# Fitting a nanobody to a DUF6984 family protein

The surface this nanobody covers is a stretch of beta strands bordered by loops, where hydrophobic side chains mingle with charged ones. It belongs to our target, a DUF6984 family protein from Acetobacteraceae.

The target sequence: MRIINNYELYFCKILYSAIPMSMDVSGNQFVWVVNQEMGSIRADYCTIYSPVHAVSTCETKDIDETPVVITLLLTKKNKFGELDFWKVNDEPIKNFFYLMENVEGSKNR

The starting nanobody: QLQLVESGGGLVQAGGSMRLSCAASGSIIADRVGWHRQAPGKQRELVAAINFTYTGYDDSVKGRFTISRDNTKNTVYLQMNSLKVEDTAVYYCARRKLGDINGLYWGQGTQVTVSS

This is the structural model for those sequences.
Amino acid sequence: MRIINNYELYFCKILYSAIPMSMDVSGNQFVWVVNQEMGSIRADYCTIYSPVHAVSTCETKDIDETPVVITLLLTKKNKFGELDFWKVNDEPIKNFFYLMENVEGSKNR
Amino acid sequence: QLQLVESGGGLVQAGGSMRLSCAASGSIIADRVGWHRQAPGKQRELVAAINFTYTGYDDSVKGRFTISRDNTKNTVYLQMNSLKVEDTAVYYCARRKLGDINGLYWGQGTQVTVSS
């Protein structure tokens, strides 16, 4: 368990901007890393078994140009639940700071 | 527990079309599914991927292949048009359940052979 980092907060900010809910995660949020290859995180009040539902996505790319899809998931009470990272070739993410470059919104509405 | 079964492969002439299916044993509504392929002596490569908002293709198949899903049948499809000999490979579907730490699930693969 650790405190949420700046690139995770950066993506939370982008993803919350696409939904009508206020961002309830701050720089003091404790998180668990729940996927070591992709670096997906859950809020400290969630377990790996806590139900979450996806509410928004954005697309970026890893340093090898492979698309990475990032998803915000909320708890049943619509609190911050999970930030999910998916490199679409299912290989580990090589550079998490590079993900902040050239972030794109949804390509389909 | 989670099973994926590819079907629809076979022999086809260049310029032809073929549709692959990936049937899952459980709900795929929140899942990410990718089609990968592996030609003999080559590394496995991503062909197309889909989730609830994302659809993407490798540049080599863009405009010729279409990935789609039917959540009521728990099935992902790969429509392949204008097939080339270079598309000859074993095609695998892969699934990662959103929020699952258990990683990636692979099907057994289906052979696609494109003859000239």
């Amino acid at each position: 368990m650790r405190i949420i980092n700046n690139y995770e907060l950066y993506f939370c900010k982008i993803l919350y901007s696409a939904i009508p809910m206020s961002m309830d995660v701050s720089g003091n949020q404790f998180v668990w890393v729940v996927n070591q290859e992709m670096g997906s995180i859950r809020a400290d009040y969630c377990t790996i078994y806590s139900p979450v539902h996806a509410v928004s996505t954005c697309e970026t790319k890893d340093i090898d140009e492979t698309p990475v899809v990032i998803t915000l998931l909320l708890t049943k009470k619509n609190k911050f639940g999970e930030l999910d990272f998916w490199k679409v070739n299912d290989e580990p993410i090589k550079n998490f700071f590079y993900l902040m470059e050239n972030v794109e919104g949804s390509k389909n509405r | 527990q989670l099973q994926l079964v590819e079907s629809g492969g076979g022999l086809v002439q260049a310029g032809g079309s073929m549709r692959l299916s990936c049937a899952a044993s459980g709900s795929i509504i929140a899942d990410r599914v990718g089609w990968h392929r592996q030609a003999p002596g080559k590394q496995r490569e991503l062909v197309a991927a889909i989730n609830f908002t994302y659809t993407g293709y490798d540049d080599s198949v863009k405009g010729r292949f279409t990935i789609s899903r039917d959540n009521t049948k728990n099935t992902v499809y790969l429509q392949m048009n204008s097939l080339k000999v270079e598309d000859t490979a074993v095609y695998y579907c892969a699934r990662r359940k959103l929020g699952d730490i258990n990683g990636l699930y692979w099907g057994q693969g289906t052979q696609v052979t494109v003859s000239s």

Each mutant is built on the best design so far, the incumbent, and compared with it. Residues are numbered sequentially along each chain, not by an antibody scheme. However plausible they look, all structures and binding effects here are computed, not measured.

## The arginines of CDR3 and CDR1

The starting design has no reliably modelled position on the target, so its contacts are unknown. Would you expect Arg96Glu, in the binder's CDR3 loop, to help it engage? No, it is predicted to hinder engagement. The change reverses a charge, but the mutant cannot be placed reliably either, so no contact explains the result.

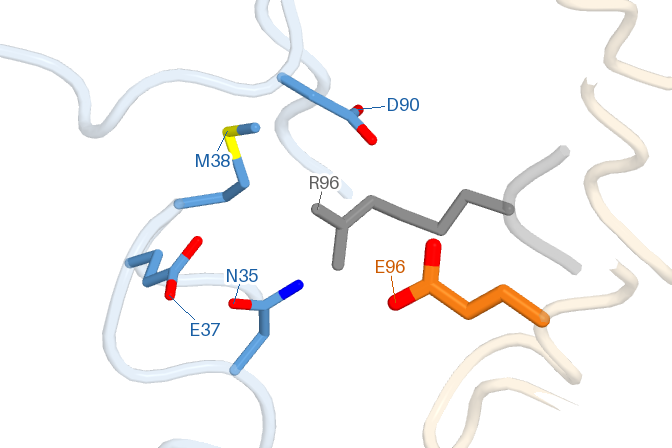
Arg96Glu with target Asn35, Glu37, Met38 and Asp90; close-ups show the old side chain in gray, the new one in orange and target residues in blue. These views use one predicted model apiece and draw its polar contacts as dashes; the text counts only contacts that most of the models share.

Does Arg32Phe, which puts an aromatic ring in the binder's CDR1, compromise binding? Yes, predicted binding suffers. The complex remains uncertain, leaving the cause open.

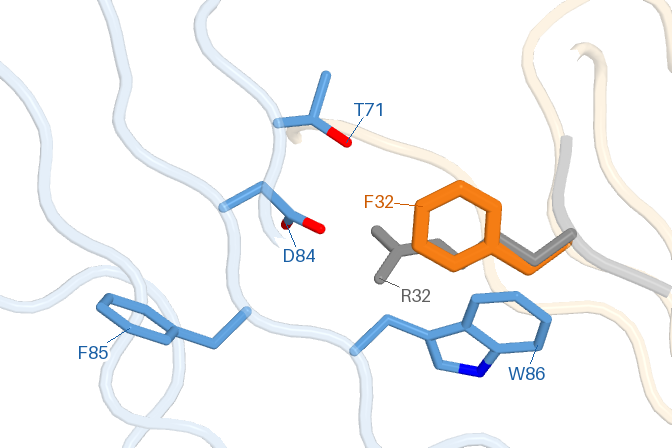
Arg32Phe with target Thr71, Asp84, Phe85 and Trp86.

If Arg32Val were the only difference from the incumbent, would binding stay the same? No, it is expected to decrease. Valine has neither arginine's reach nor its charge, though without a dependable structure we cannot say which matters.

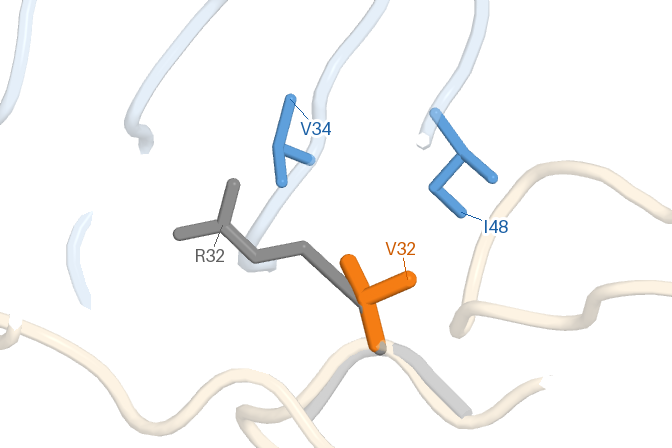
Arg32Val with target Val34 and Ile48, the old binder overlaid on the new pose.

Does the slightly larger side chain of Arg32Ile favor or disfavor binding? It disfavors binding in the prediction. One more carbon than valine still yields no settled arrangement.

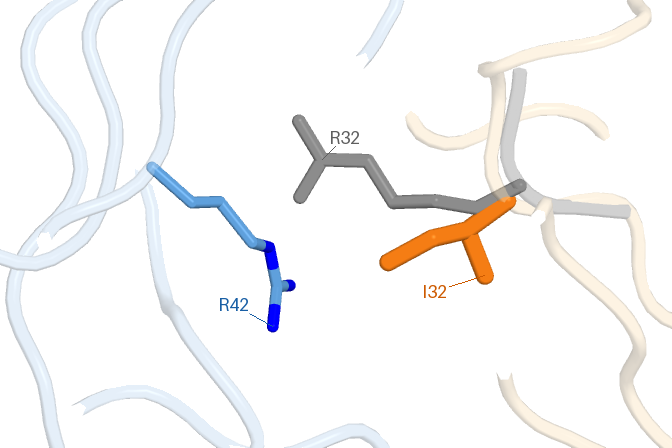
Arg32Ile with target Arg42, the old binder overlaid on the new pose.

Which better describes Arg32Trp, a stronger binder than the incumbent or a weaker one? A weaker one, as computed, and again its placement is unclear. Hydrophobic residues both small and large trail arginine, which suggests that its charge or hydrogen bonding matters. The starting design remains the incumbent.

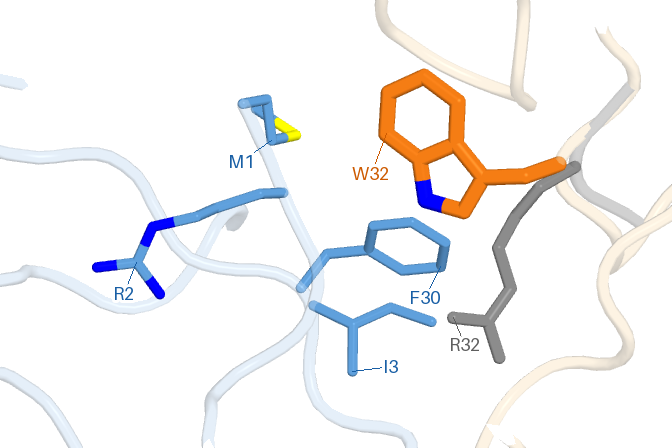
Arg32Trp with target Met1, Arg2, Ile3 and Phe30, the old binder overlaid on the new pose.

## Along CDR2

The binder's Thr53 likewise has no contacts we can trust. Would you expect Thr53Glu to help? Yes, it is predicted to help greatly. The nanobody now takes up a well-defined position, with Glu53 forming salt bridges to target Lys107 and Arg109. A carboxylate between these positive loop residues probably anchors CDR2 as a short, neutral threonine cannot. This mutant becomes the incumbent.

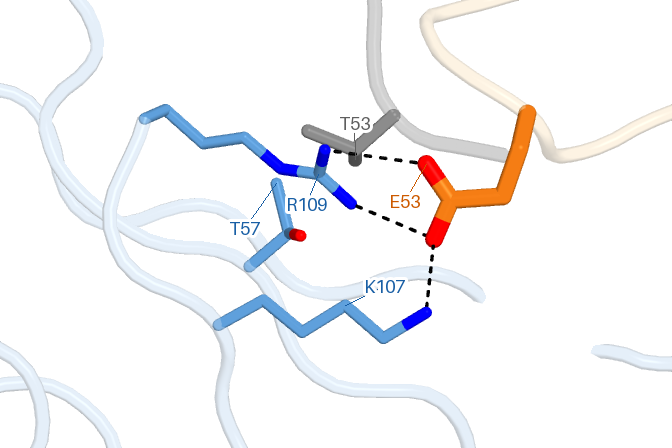
Thr53Glu with target Thr57, Lys107 and Arg109.

Next door, the binder's Tyr54 hydrogen-bonds to target Thr57 and Arg109 and lies against Thr57, Glu59 and Val69. Does Tyr54Leu compromise binding? Yes, predicted binding falls sharply, and the complex loses its clear arrangement. Leucine is hydrophobic but has no flat ring or hydroxyl, so it probably cannot serve this partly polar patch.

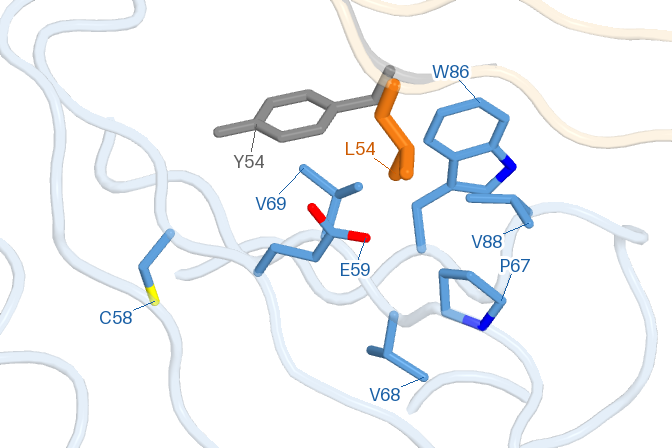
Tyr54Leu overlaid on the earlier pose, with target residues including Glu59, Val69 and Trp86.

If Tyr54Ile alone replaced that same ring, would binding remain the same? No, it is computed to drop a long way, again without a trustworthy placement. Moving the branch point apparently does nothing to replace tyrosine's mix of packing and hydrogen bonding. Tyr54 stays.

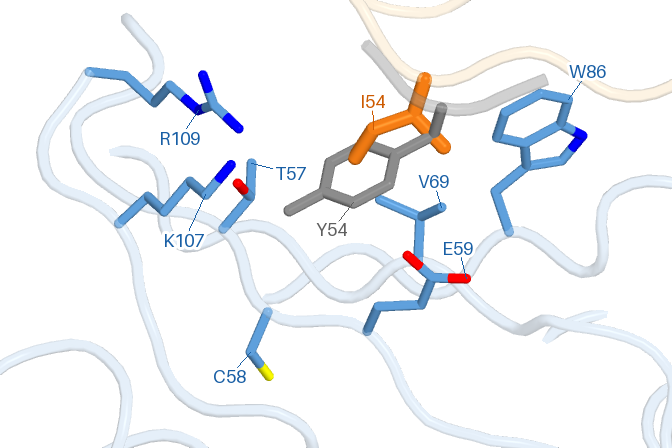
Tyr54Ile with target residues including Thr57, Glu59, Val69 and Arg109.

The binder's Asn51 rests against Trp86, on a target strand. Does Asn51Leu favor or disfavor binding? It favors binding in the model. Leu51 meets the same tryptophan, so the gain probably lies in the quality of the contact: a hydrocarbon suits the indole ring better than an amide that must give up water to sit there. Leu51 joins Glu53 in the incumbent.

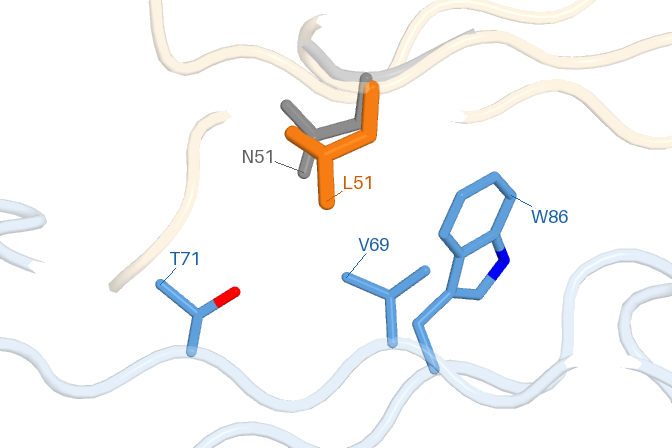
Asn51Leu with target Val69, Thr71 and Trp86.

## Around CDR1

In this incumbent, the binder's Arg32 forms a salt bridge with target Asp84 and leans on Trp86. Is Arg32Phe a stronger or a weaker binder in this setting? A much weaker one, by prediction, with no convincing position on the target. Phenylalanine could in principle lie against tryptophan, but it offers aspartate no countercharge.

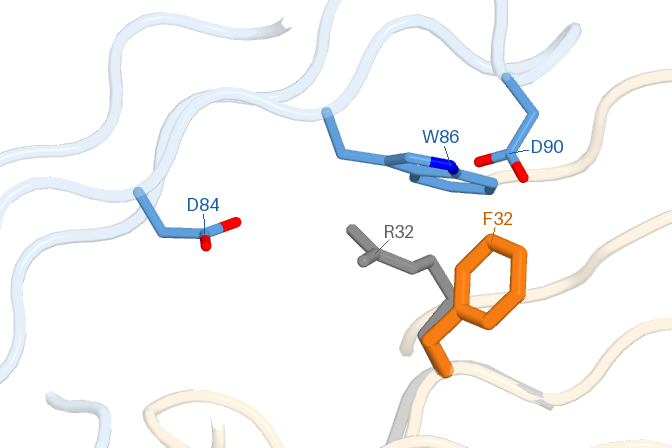
Arg32Phe with target Asp84, Trp86 and Asp90.

Would you expect Arg32Thr, a small polar replacement facing the same two residues, to help? No, it is predicted to hinder engagement severely, and the placement again becomes uncertain. Every replacement tried here removes the positive charge, so the salt bridge is a likely reason that arginine keeps its place.

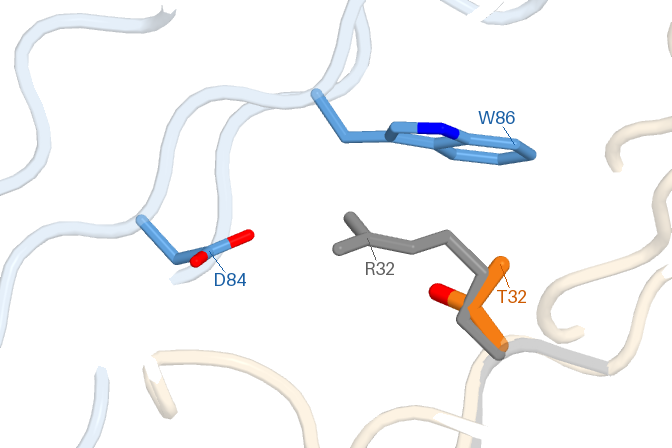
Arg32Thr overlaid on the earlier pose, with target Asp84 and Trp86.

The binder's Ala30 makes no lasting contact with the target. Does Ala30Asp compromise binding? No, predicted binding is essentially intact. Aspartate finds no regular partner either, and its charge presumably stays in water. The incumbent keeps alanine.

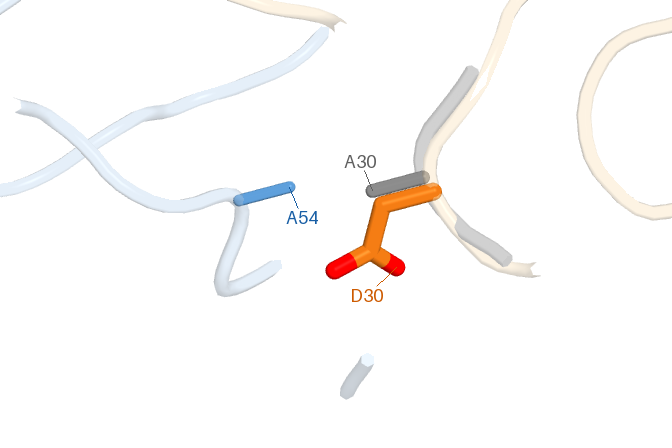
Ala30Asp with target Ala54.

## The CDR2 and CDR3 sides of the interface

With Leu51 present, the binder's Tyr54 still hydrogen-bonds to target Thr57 and Arg109 and covers Thr57, Glu59 and Val69. If Tyr54Ile were now the only change, would binding stay the same? No, it is expected to decrease. This time the complex stays defined: Ile54 touches Glu59 and Val69, and the binder's Leu51 also reaches Val69. The hydrogen bonds and the Thr57 contact are gone, however, and the added packing apparently cannot make up for them.

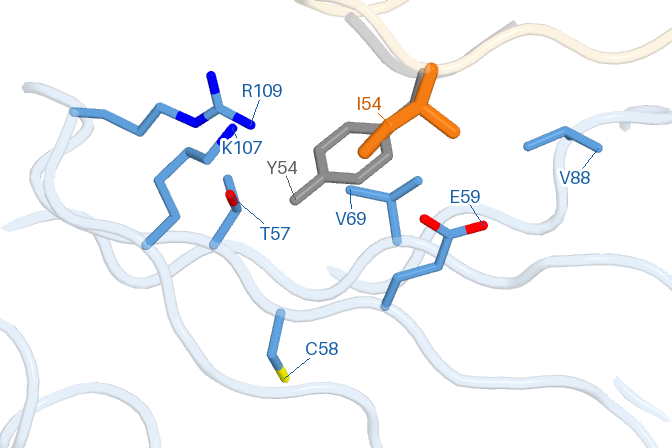
Tyr54Ile with target residues including Thr57, Glu59, Val69 and Val88.

In CDR3, the backbone of the binder's Gly99 hydrogen-bonds to target Arg42. Does Gly99Arg favor or disfavor binding? It strongly disfavors modelled binding. Arg99 lies against target Pro51, and the backbone bond disappears. Elsewhere, binder Arg96 gains a salt bridge to target Glu82, but binder Tyr54 loses its hydrogen bond to target Arg109, and binder Leu98 leaves target Thr71. A bulky positive residue probably fits poorly beside Arg42 and shifts the wider interface. Glycine is retained.

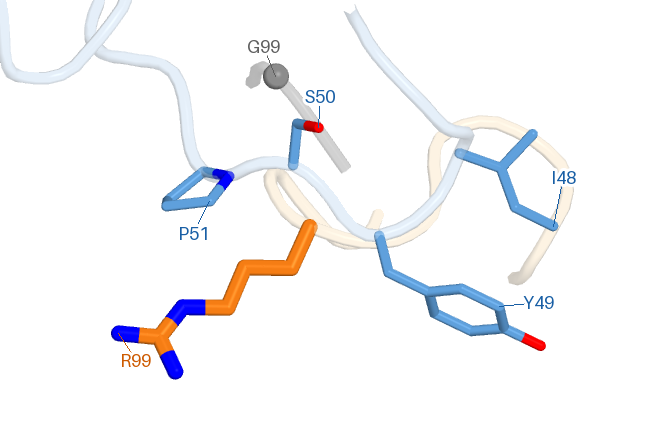
Gly99Arg with target Ile48, Tyr49, Ser50 and Pro51, the old binder overlaid on the new pose.

Nearby, the binder's Lys97 has no consistent partner on the target. Which better describes Lys97Pro, a stronger binder or a weaker one? A stronger one, according to the prediction. Proline has no consistent partner either, so contacts do not explain the gain. Its ring restricts the backbone and may hold CDR3 in a useful shape. Pro97 is carried forward with Glu53 and Leu51.

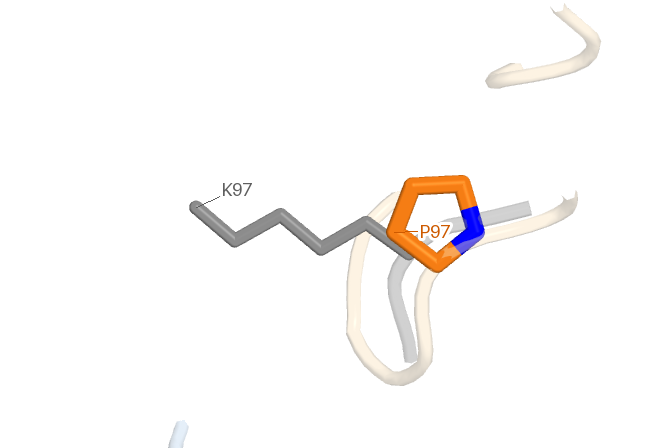
Lys97Pro, with no target residue close enough to be drawn.

Back in CDR2, the binder's Phe52 sits against target Thr57 and Arg109. Would you expect Phe52Tyr to help? No, predicted engagement seems unaffected. Tyrosine touches the same two residues, suggesting that the ring does the work and the hydroxyl adds little. Phenylalanine stays.

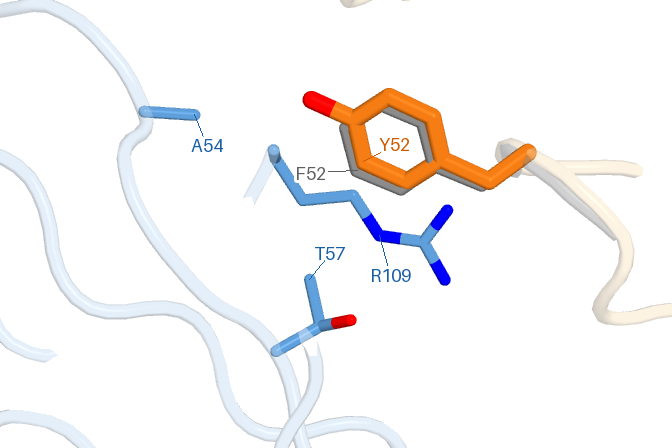
Phe52Tyr with target Ala54, Thr57 and Arg109.

The binder's Leu51 presses against target Trp86. Does shortening it with Leu51Val compromise binding? Yes, computed binding weakens, and leucine is kept. Valine touches both Trp86 and target Val69, so the loss is not obvious from its partners. Since leucine outranks both asparagine and valine, the position may need hydrophobic character together with enough reach to fit snugly.

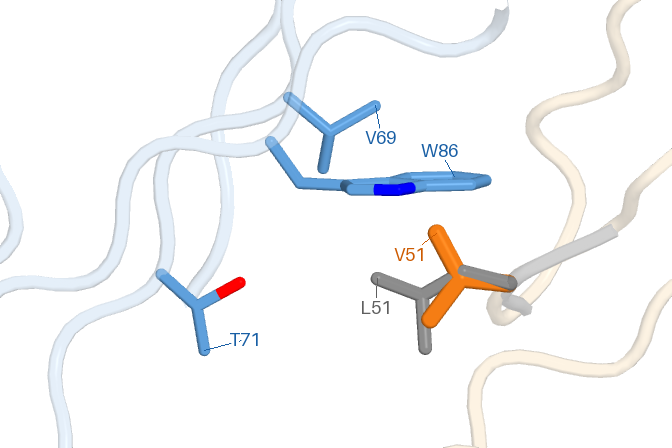
Leu51Val with target Val69, Thr71 and Trp86.

## The interface as a whole

The best design combines Asn51Leu, Thr53Glu and Lys97Pro. It is predicted to bind far better than the start, and its interface is modelled with confidence.

Its sequence: QLQLVESGGGLVQAGGSMRLSCAASGSIIADRVGWHRQAPGKQRELVAAILFEYTGYDDSVKGRFTISRDNTKNTVYLQMNSLKVEDTAVYYCARRPLGDINGLYWGQGTQVTVSS

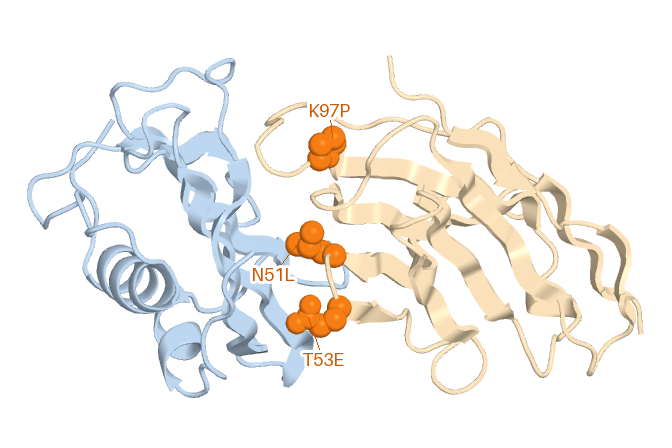
The whole final complex, with the target in pale blue, the binder in pale orange and the side chains that differ from the start as orange spheres.

The predictions favor a binder that answers the target's charges. An acidic residue at binder position 53 pairs with target Lys107 and Arg109, and brings the largest predicted gain. Arginines at binder positions 32 and 96 pair with target Asp84 and Asp90, respectively.

They also favor close packing around target Trp86, supplied by the binder's Arg32, Ala49 and Leu51. Binder position 52 accepts either phenylalanine or tyrosine against target Thr57 and Arg109, while position 54 prefers tyrosine, which both packs and hydrogen-bonds. In CDR3, the preferred residues are proline at 97 and glycine at 99, whose backbone meets target Arg42.

Other contacts round out the model, though no mutant tests them: binder Ile101 on target Val34, Arg42 and Ile48, binder Leu98 on target Asp84, and the binder's framework Leu46 on target Asn89 and Asp90.

The changes to avoid, by these predictions, are removing the charge at binder position 32, reversing it at 96, trading the ring at 54 for a branched aliphatic chain, using asparagine or valine in place of leucine at 51, and putting a bulky, positive arginine at 99.